# Mutations in a nanobody directed at taurine--pyruvate aminotransferase

The target is a bacterial taurine--pyruvate aminotransferase.

Target sequence: MACAVALANIQIIQSQNLVGHVHDDVGPYLAEAYALLGEHPLVGAAETCGLMGALLLVQDKAKLTPFDAAVGIGMVCRGHCFANGLIMRAVGNRMIIAPPLVITRRQIDEMVALIRRCLDLTLADVRRNGWDR

Starting nanobody, numbered sequentially along the chain: QVQLVESGGGLVQAGGSLRLSCAASESTSSIDAMGWFRQAPGPEREFVATIMWSGGITYYRNSVKGRFTISRDNAKNTVYLQMNNMKPEDTAVYYCAAGGYFFEVVIGRADYWGQGTQVTVSS

Predicted complex (target, then binder):
Amino acid sequence: MACAVALANIQIIQSQNLVGHVHDDVGPYLAEAYALLGEHPLVGAAETCGLMGALLLVQDKAKLTPFDAAVGIGMVCRGHCFANGLIMRAVGNRMIIAPPLVITRRQIDEMVALIRRCLDLTLADVRRNGWDR
Amino acid sequence: QVQLVESGGGLVQAGGSLRLSCAASESTSSIDAMGWFRQAPGPEREFVATIMWSGGITYYRNSVKGRFTISRDNAKNTVYLQMNNMKPEDTAVYYCAAGGYFFEVVIGRADYWGQGTQVTVSS
């Protein structure tokens, strides 16, 4: 059972040229789009590897001051993402996304724009609740 | 062959307003983002603002955010840049740009470019 599933997955990757798709097209495109998120006030770091993206959310961007763990800032941001149709993993103050290998540039446009909107909503929560102090 | 035609440039006093227009000669599936770049005297063309044709998502250069507004009229294949509270540093040739992908237009890798319209802000 497991060997047959693994072989089918390898055949799909090869037949659709998914390594080339990620390496030569959508991976570089995502990296450029994701880097722009690093300009957001909440974002201390924006990093990608292939199609995996991570954002570090910070209380003070100049000093890279972390939020108090009791705030659960990653879960606050994830809640906004979920409400807007985007599923992300929150690990402490980090937001992690791993879109499917078949993602298109247009879907990356929509995804990154939604992430930016969710960061804005999270920032509004931070200010309303005084979490930036 | 898509042509972009800018209009609305001119001379304005500091603190004043101008509205730029850019009309695309035809509707095509190869355009899903339109925006504006500007070039002051010197080598660098800098990003100003971009709008996604579908959904109306916008992105602005930080120095113009809150002063400039990009908008679209899809029926006319036209994008507008409303420029308020203008400053002498806004003086430049403004170029319309268009392409199929939003963030490619944002970073200046657009497929189509206009010929530019001069905007001059006097103190």

All structures and outcomes described here are computed predictions, unverified by experiment.

## R109G

In the starting design, which is the first template, CDR3 residue R109 forms a salt bridge with target E32. The predicted binding call for R109G is a large loss. The variant has no reliable pose, probably because glycine removes the charge pair and loosens the loop.

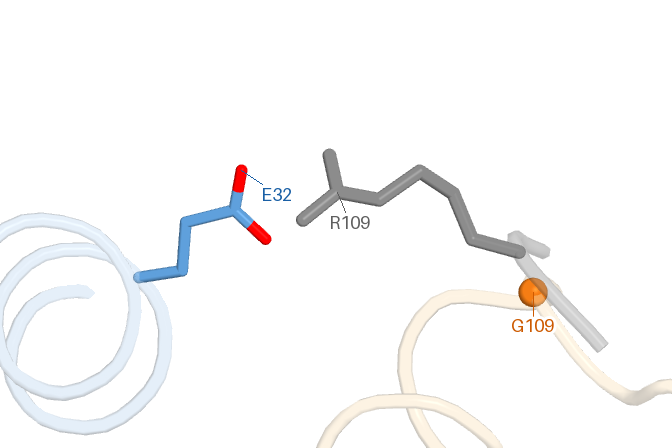
R109G beside target E32, with the old side chain in gray, the new one in orange and the target in blue. Only one of the repeated predictions is pictured each time, with dashes for its possible hydrogen bonds; the text counts only contacts that most of the models share.

## Y101M

Y101, also in CDR3, rests against target Y29, R105 and R106. Modelled binding strength for the Y101M variant seems far lower than for the template. No clear binding mode emerges, suggesting that a flexible chain cannot replace a flat ring among these tyrosine and arginine side chains.

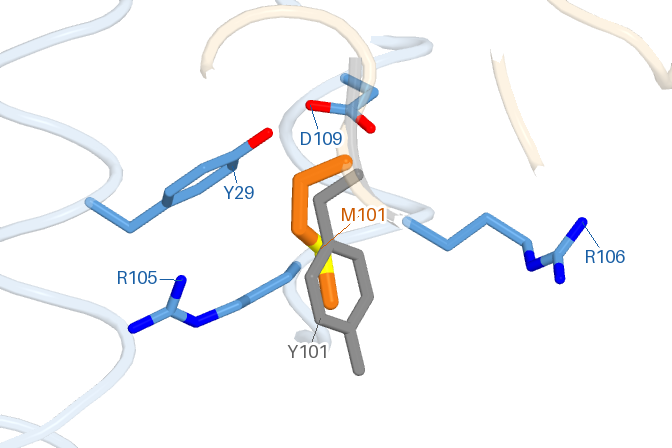
Y101M with target Y29, R105, R106 and D109.

## Y101E

Y101E replaces the same ring with a carboxylate near target R105 and R106. Computed affinity turns out much lower. The binder's placement becomes uncertain, so a complementary charge apparently does not make up for the ring's packing.

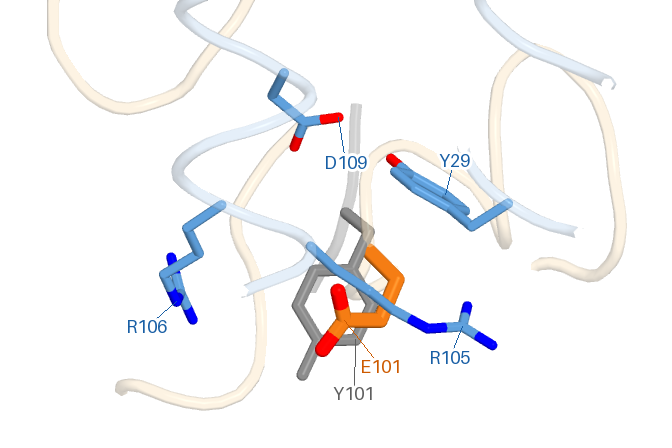
Y101E laid onto the template's pose, with target Y29, R105, R106 and D109.

## Y101L

Leucine offers a branched hydrocarbon where Y101 meets target Y29 and the two arginines. Y101L in the binder is predicted to weaken binding. The loss is smaller than with methionine or glutamate, but the pose is again unresolved, and hydrophobicity alone appears insufficient.

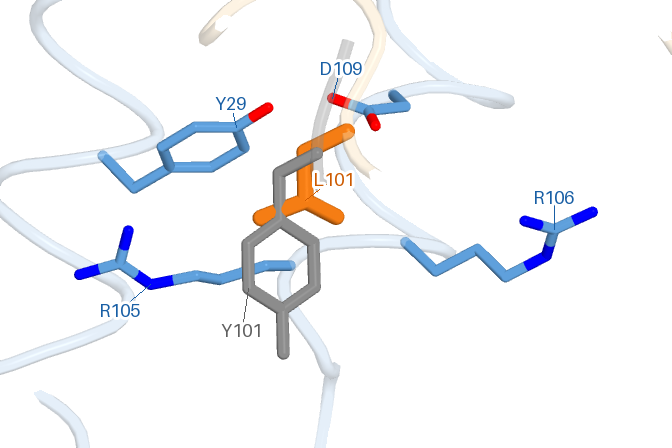
Y101L with target Y29, R105, R106 and D109.

## I57V/Y101S/F103W

This variant shortens Y101 and CDR2 residue I57, which touches target A113. It also enlarges CDR3 residue F103, which lies against target Y29, A33, L36, D109 and V112. The computed binding call is a large loss. No dependable pose remains. Removing the Y101 ring could be enough to explain this, although the three effects cannot be separated.

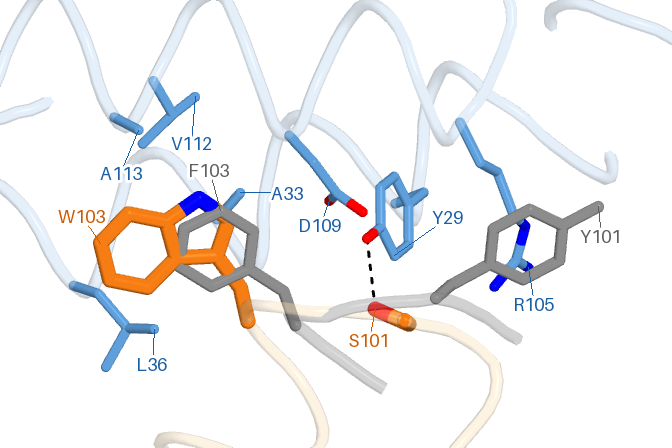
F103W and Y101S with target Y29, A33, L36, R105, D109, V112 and A113.

## F102S

CDR3 residue F102 packs against target D109 and hydrogen-bonds to it through the backbone. Predicted binding strength for F102S is far below that of the template. The complex is poorly defined even though serine keeps the same backbone groups, which suggests that a bulky nonpolar side chain helps seat the loop.

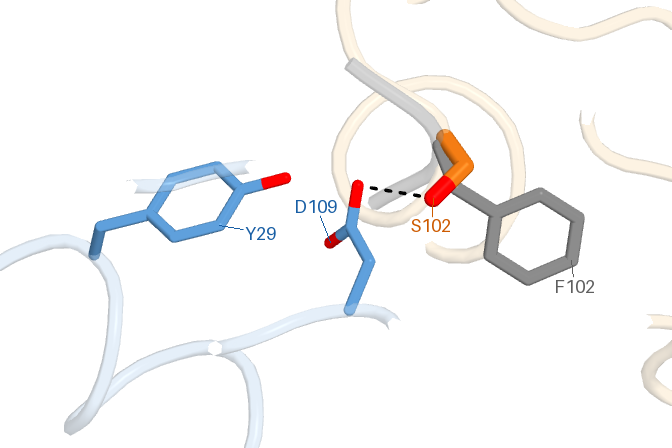
F102S with target Y29 and D109.

## F103A

F103A removes the ring that spans target Y29, A33, L36, D109 and V112. Modelled affinity turns out about unchanged, and the template keeps F103. Alanine retains the backbone hydrogen bond to target Y29 and still touches Y29 and A33. These may be the essential interactions here, though the contacts do not explain why the lost packing costs so little.

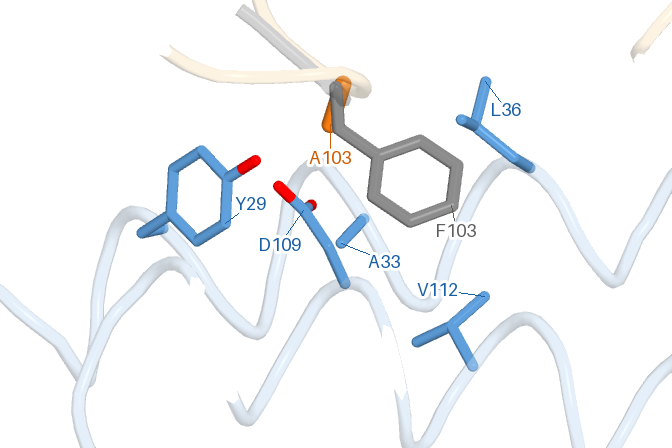
F103A with target Y29, A33, L36, D109 and V112.

## S29D/G100L/Y101K

Binder S29, in CDR1, has no steady target contact, CDR3 residue G100 grazes target R106, and Y101 lies against target Y29, R105 and R106. Together, the mutations are predicted to weaken binding greatly. The variant finds no settled pose. Lysine beside two target arginines is a plausible cause, but the other mutations may contribute.

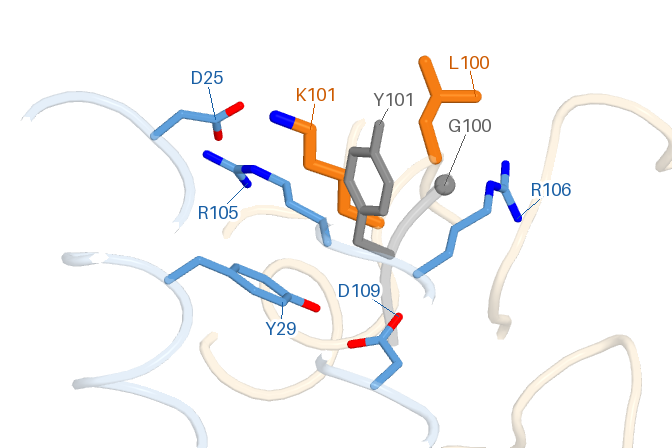
Y101K and G100L laid onto the template's pose, with target D25, Y29, R105, R106 and D109.

## I107L

I107 in CDR3 only brushes target E32. The predicted binding call for I107L is a gain, and this variant becomes the template. L107 packs against both E32 and L36 of the target. Moving the branch one carbon outward probably fits the side chain more closely to this helix.

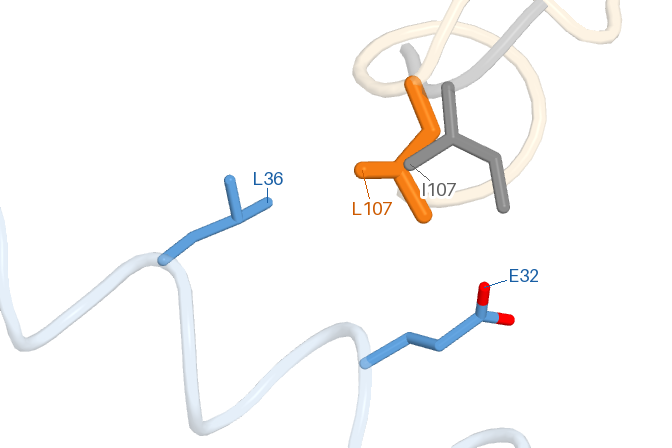
I107L with target E32 and L36.

## D32S/G100R/L107A

In this template, binder D32 (CDR1) and G100 make only marginal contact with target R106, while L107 covers target E32 and L36. Computed binding strength for the variant seems lower than for the template. S32 and A107 have no lasting contact, and R100 merely skims target R106. Lost leucine packing and added positive charge near that arginine may both matter.

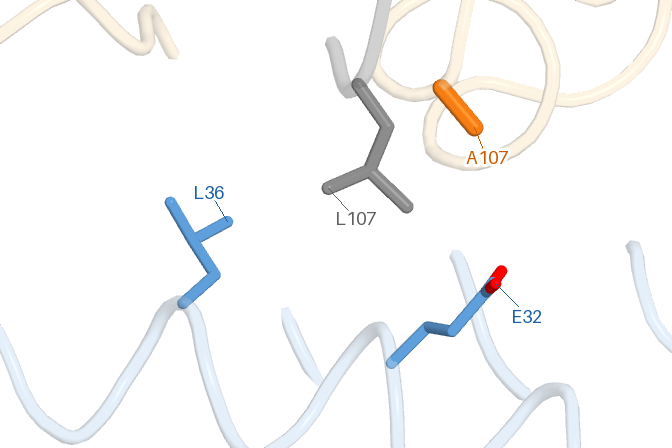
L107A with target E32 and L36.

## M52N

M52 in CDR2 lies against target D109 and E110. Predicted affinity following M52N turns out higher, and the mutation joins I107L in the template.

N52 itself makes no consistent target contact. Binder I57 now reaches target D109, and the backbone hydrogen bond of F102 moves from target D109 to Y29. However, L107 loses target L36, and binder D32 approaches the like-charged D109. The interface seems to shift, but these mixed changes do not clearly explain the gain.

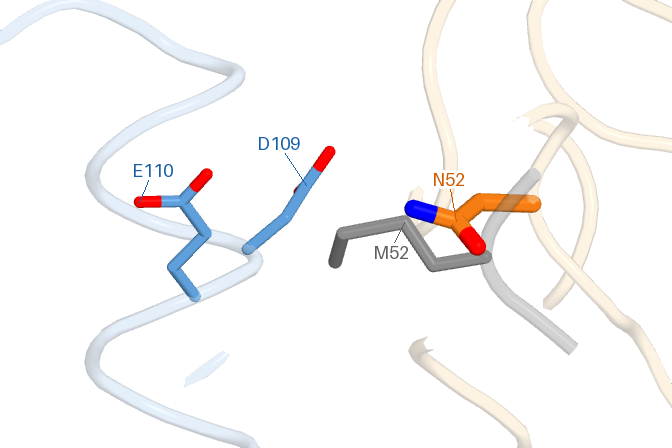
M52N with target D109 and E110.

## N52M/I57L/F102L

This variant restores methionine in place of the non-contacting N52. Leucines replace I57, which touches target D109, E110 and A113, and F102, which rests on D109 and hydrogen-bonds to Y29. The combination is predicted to strengthen binding and becomes the template.

M52 regains target D109 and E110, L57 spans E110, A113 and L114, and L102 meets D109 with both packing and a backbone hydrogen bond. Further hydrogen bonds link the Y60 backbone to target R116, N62 to the backbone of target E39, and the F103 backbone to target D109. Binder D32 is no longer close to D109, while Y59 gives up target L36 and E39. The leucines may let the binder settle better against the helices, but no mutation can be credited alone.

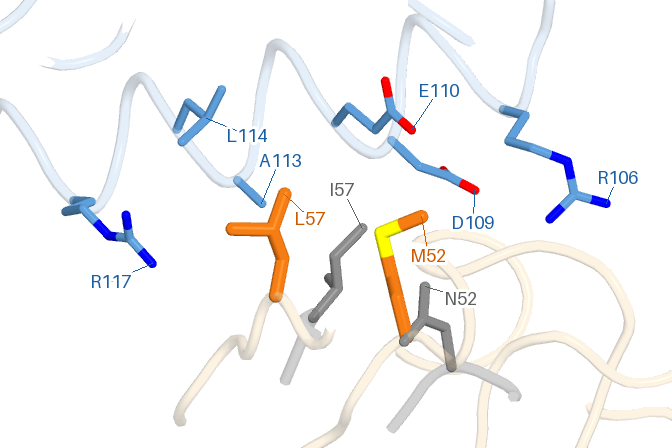
I57L and N52M with target R106, D109, E110, A113, L114 and R117.

## F103L

Binder F103 still contacts target Y29, A33, L36, D109 and V112, with backbone hydrogen bonds to Y29 and D109. The modelled binding call for F103L is a loss. Leucine keeps both bonds but misses target L36, while M52 loses target D109 and L57 loses L114. Alanine also misses L36 yet is tolerated in the starting design, so the cost may reflect the wider rearrangement or the different template.

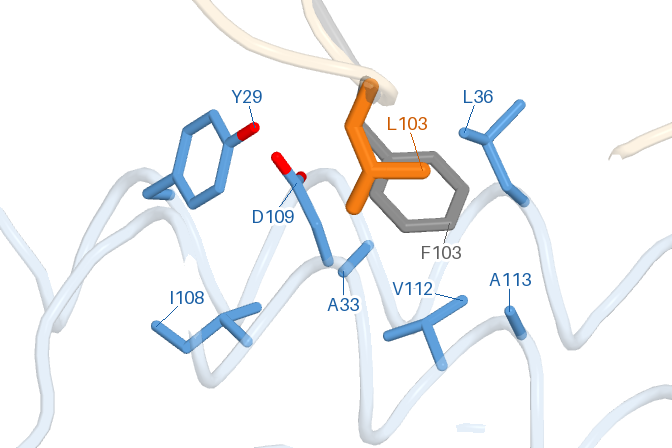
F103L with target Y29, A33, L36, I108, D109, V112 and A113.

## S54D/L102F/L107Y

CDR2 residue S54 hydrogen-bonds to target R106, L102 sits on target D109, and L107 contacts target E32 and L36. Expected binding strength for the variant is lower than for the template.

D54 makes no stable contact despite its complementary charge. F102 adds a backbone hydrogen bond to target Y29, and Y107 keeps the packing and bonds to the backbone of target E32. Binder T58 gains a backbone bond to target R116, Y59 trades R116 for L36, and L57 loses E110 and L114. The new hydrogen bonds apparently do not offset the disturbed CDR2 contacts.

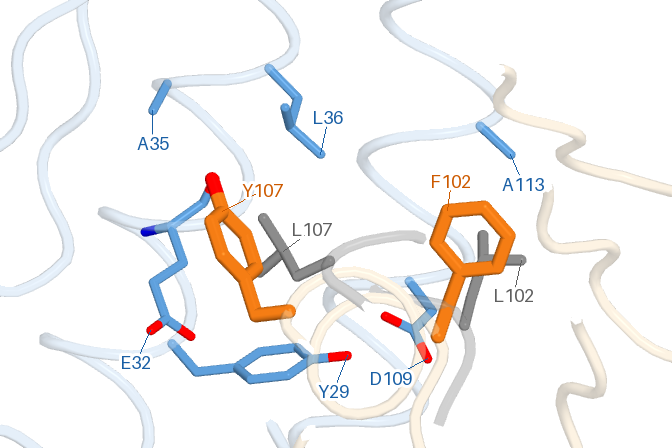
L102F and L107Y with target Y29, E32, A35, L36, D109 and A113.

## L102V

L102V shortens the binder side chain that lies on target D109. Computed affinity turns out lower. Valine preserves the packing and backbone bond, but F103 loses its own bond to D109 and L57 loses target L114. Y59 gains a hydrogen bond to target R116, whose positive charge is now near framework K65. Branching next to the backbone may reposition the loop unfavorably.

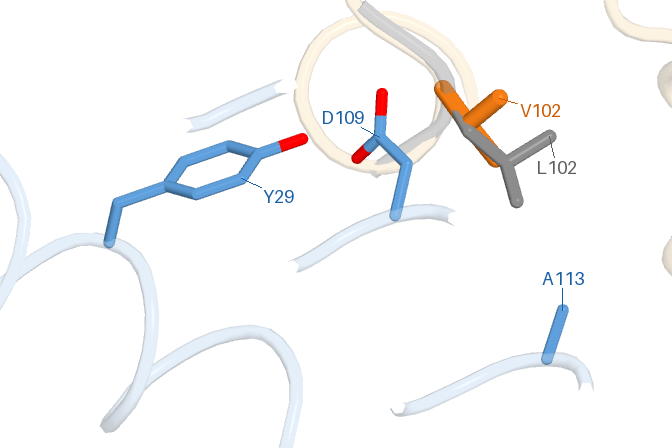
L102V with target Y29, D109 and A113.

## L102D

Aspartate resembles L102 in shape but brings a charge to its contact with target D109. L102D in the binder is predicted to weaken binding sharply. No convincing pose is found, consistent with repulsion between carboxylates and, as with serine, the loss of nonpolar bulk.

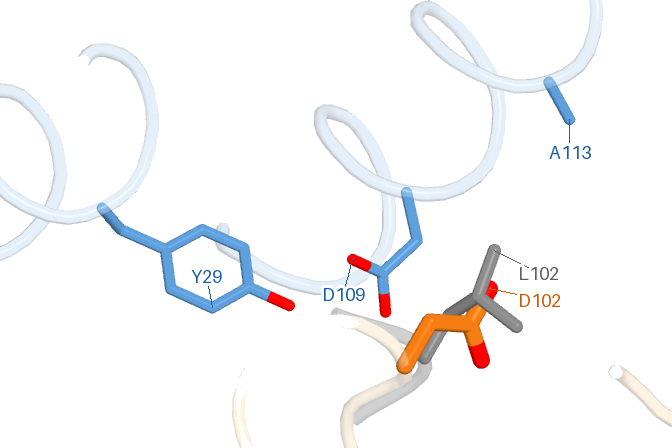
L102D with target Y29, D109 and A113.

## L107K

L107K introduces a positive charge where the binder touches target E32 and L36. The predicted binding call is a loss. Lysine retains only L36 and forms no salt bridge with E32, and the F103 backbone bond to target D109 disappears. Close nonpolar fit seems more useful here than opposite charge.

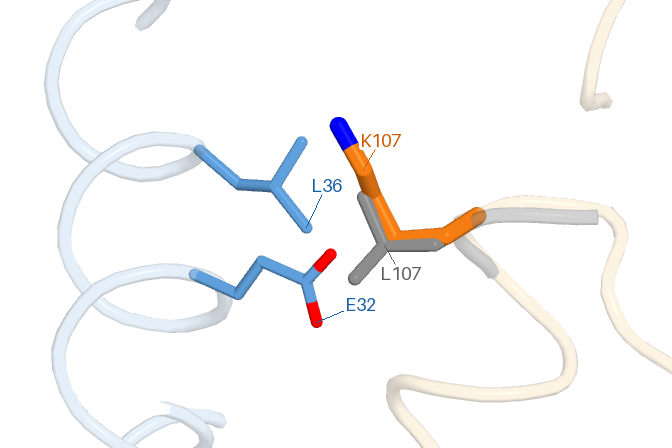
L107K with target E32 and L36.

## Y101W

Y101 contacts target Y29 and R105 in this template. Modelled binding strength for the Y101W variant seems lower than for the template. Tryptophan keeps a defined pose and also reaches target R106, but M52 loses target E110 and F103 loses its backbone bond to D109. The larger ring may preserve local packing while displacing its neighbors.

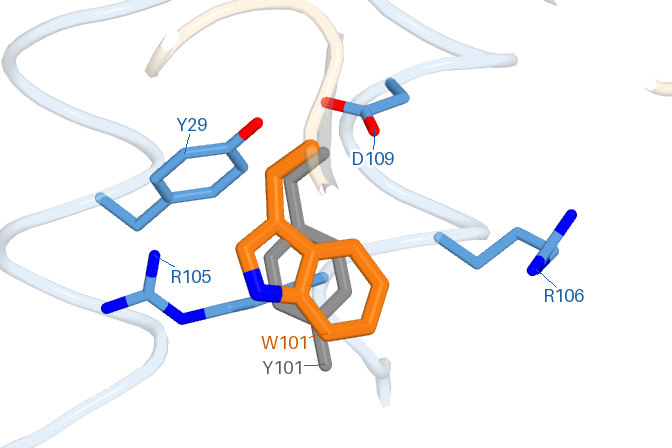
Y101W with target Y29, R105, R106 and D109.

## Final design: I57L/F102L/I107L

The best design is the template produced by N52M/I57L/F102L, which differs from the start by three leucines. It has a confidently modelled interface and is predicted to bind far better than the starting nanobody.

Final sequence: QVQLVESGGGLVQAGGSLRLSCAASESTSSIDAMGWFRQAPGPEREFVATIMWSGGLTYYRNSVKGRFTISRDNAKNTVYLQMNNMKPEDTAVYYCAAGGYLFEVVLGRADYWGQGTQVTVSS

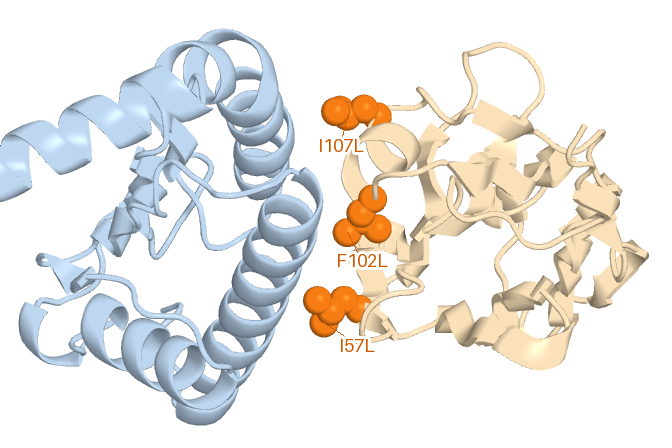
The final complex, with the target in pale blue, the binder in pale orange and the side chains that differ from the start as orange spheres.

## What the predictions favor

The predictions favor a binder that lays aromatic and aliphatic CDR3 side chains across the target's helices. Binder position 101 does best with tyrosine, against target Y29 and R105. Position 102 needs nonpolar bulk over target D109, and position 107 prefers leucine against E32 and L36. F103 supplies backbone hydrogen bonds and broad packing, and outperforms leucine in the final template, although alanine is tolerated in the first. In CDR2, L57 reaches target L114 as part of a favorable combination, while position 52 accommodates methionine or asparagine.

Around this core, the final model pairs binder R109 with target E32, E104 with R105, D32 and S54 with R106, and K65 with D120. The predictions argue against removing R109, replacing Y101, or placing short or polar residues at 102. They also disfavor trading a packed side chain for a charged one simply because the target has an opposite charge nearby.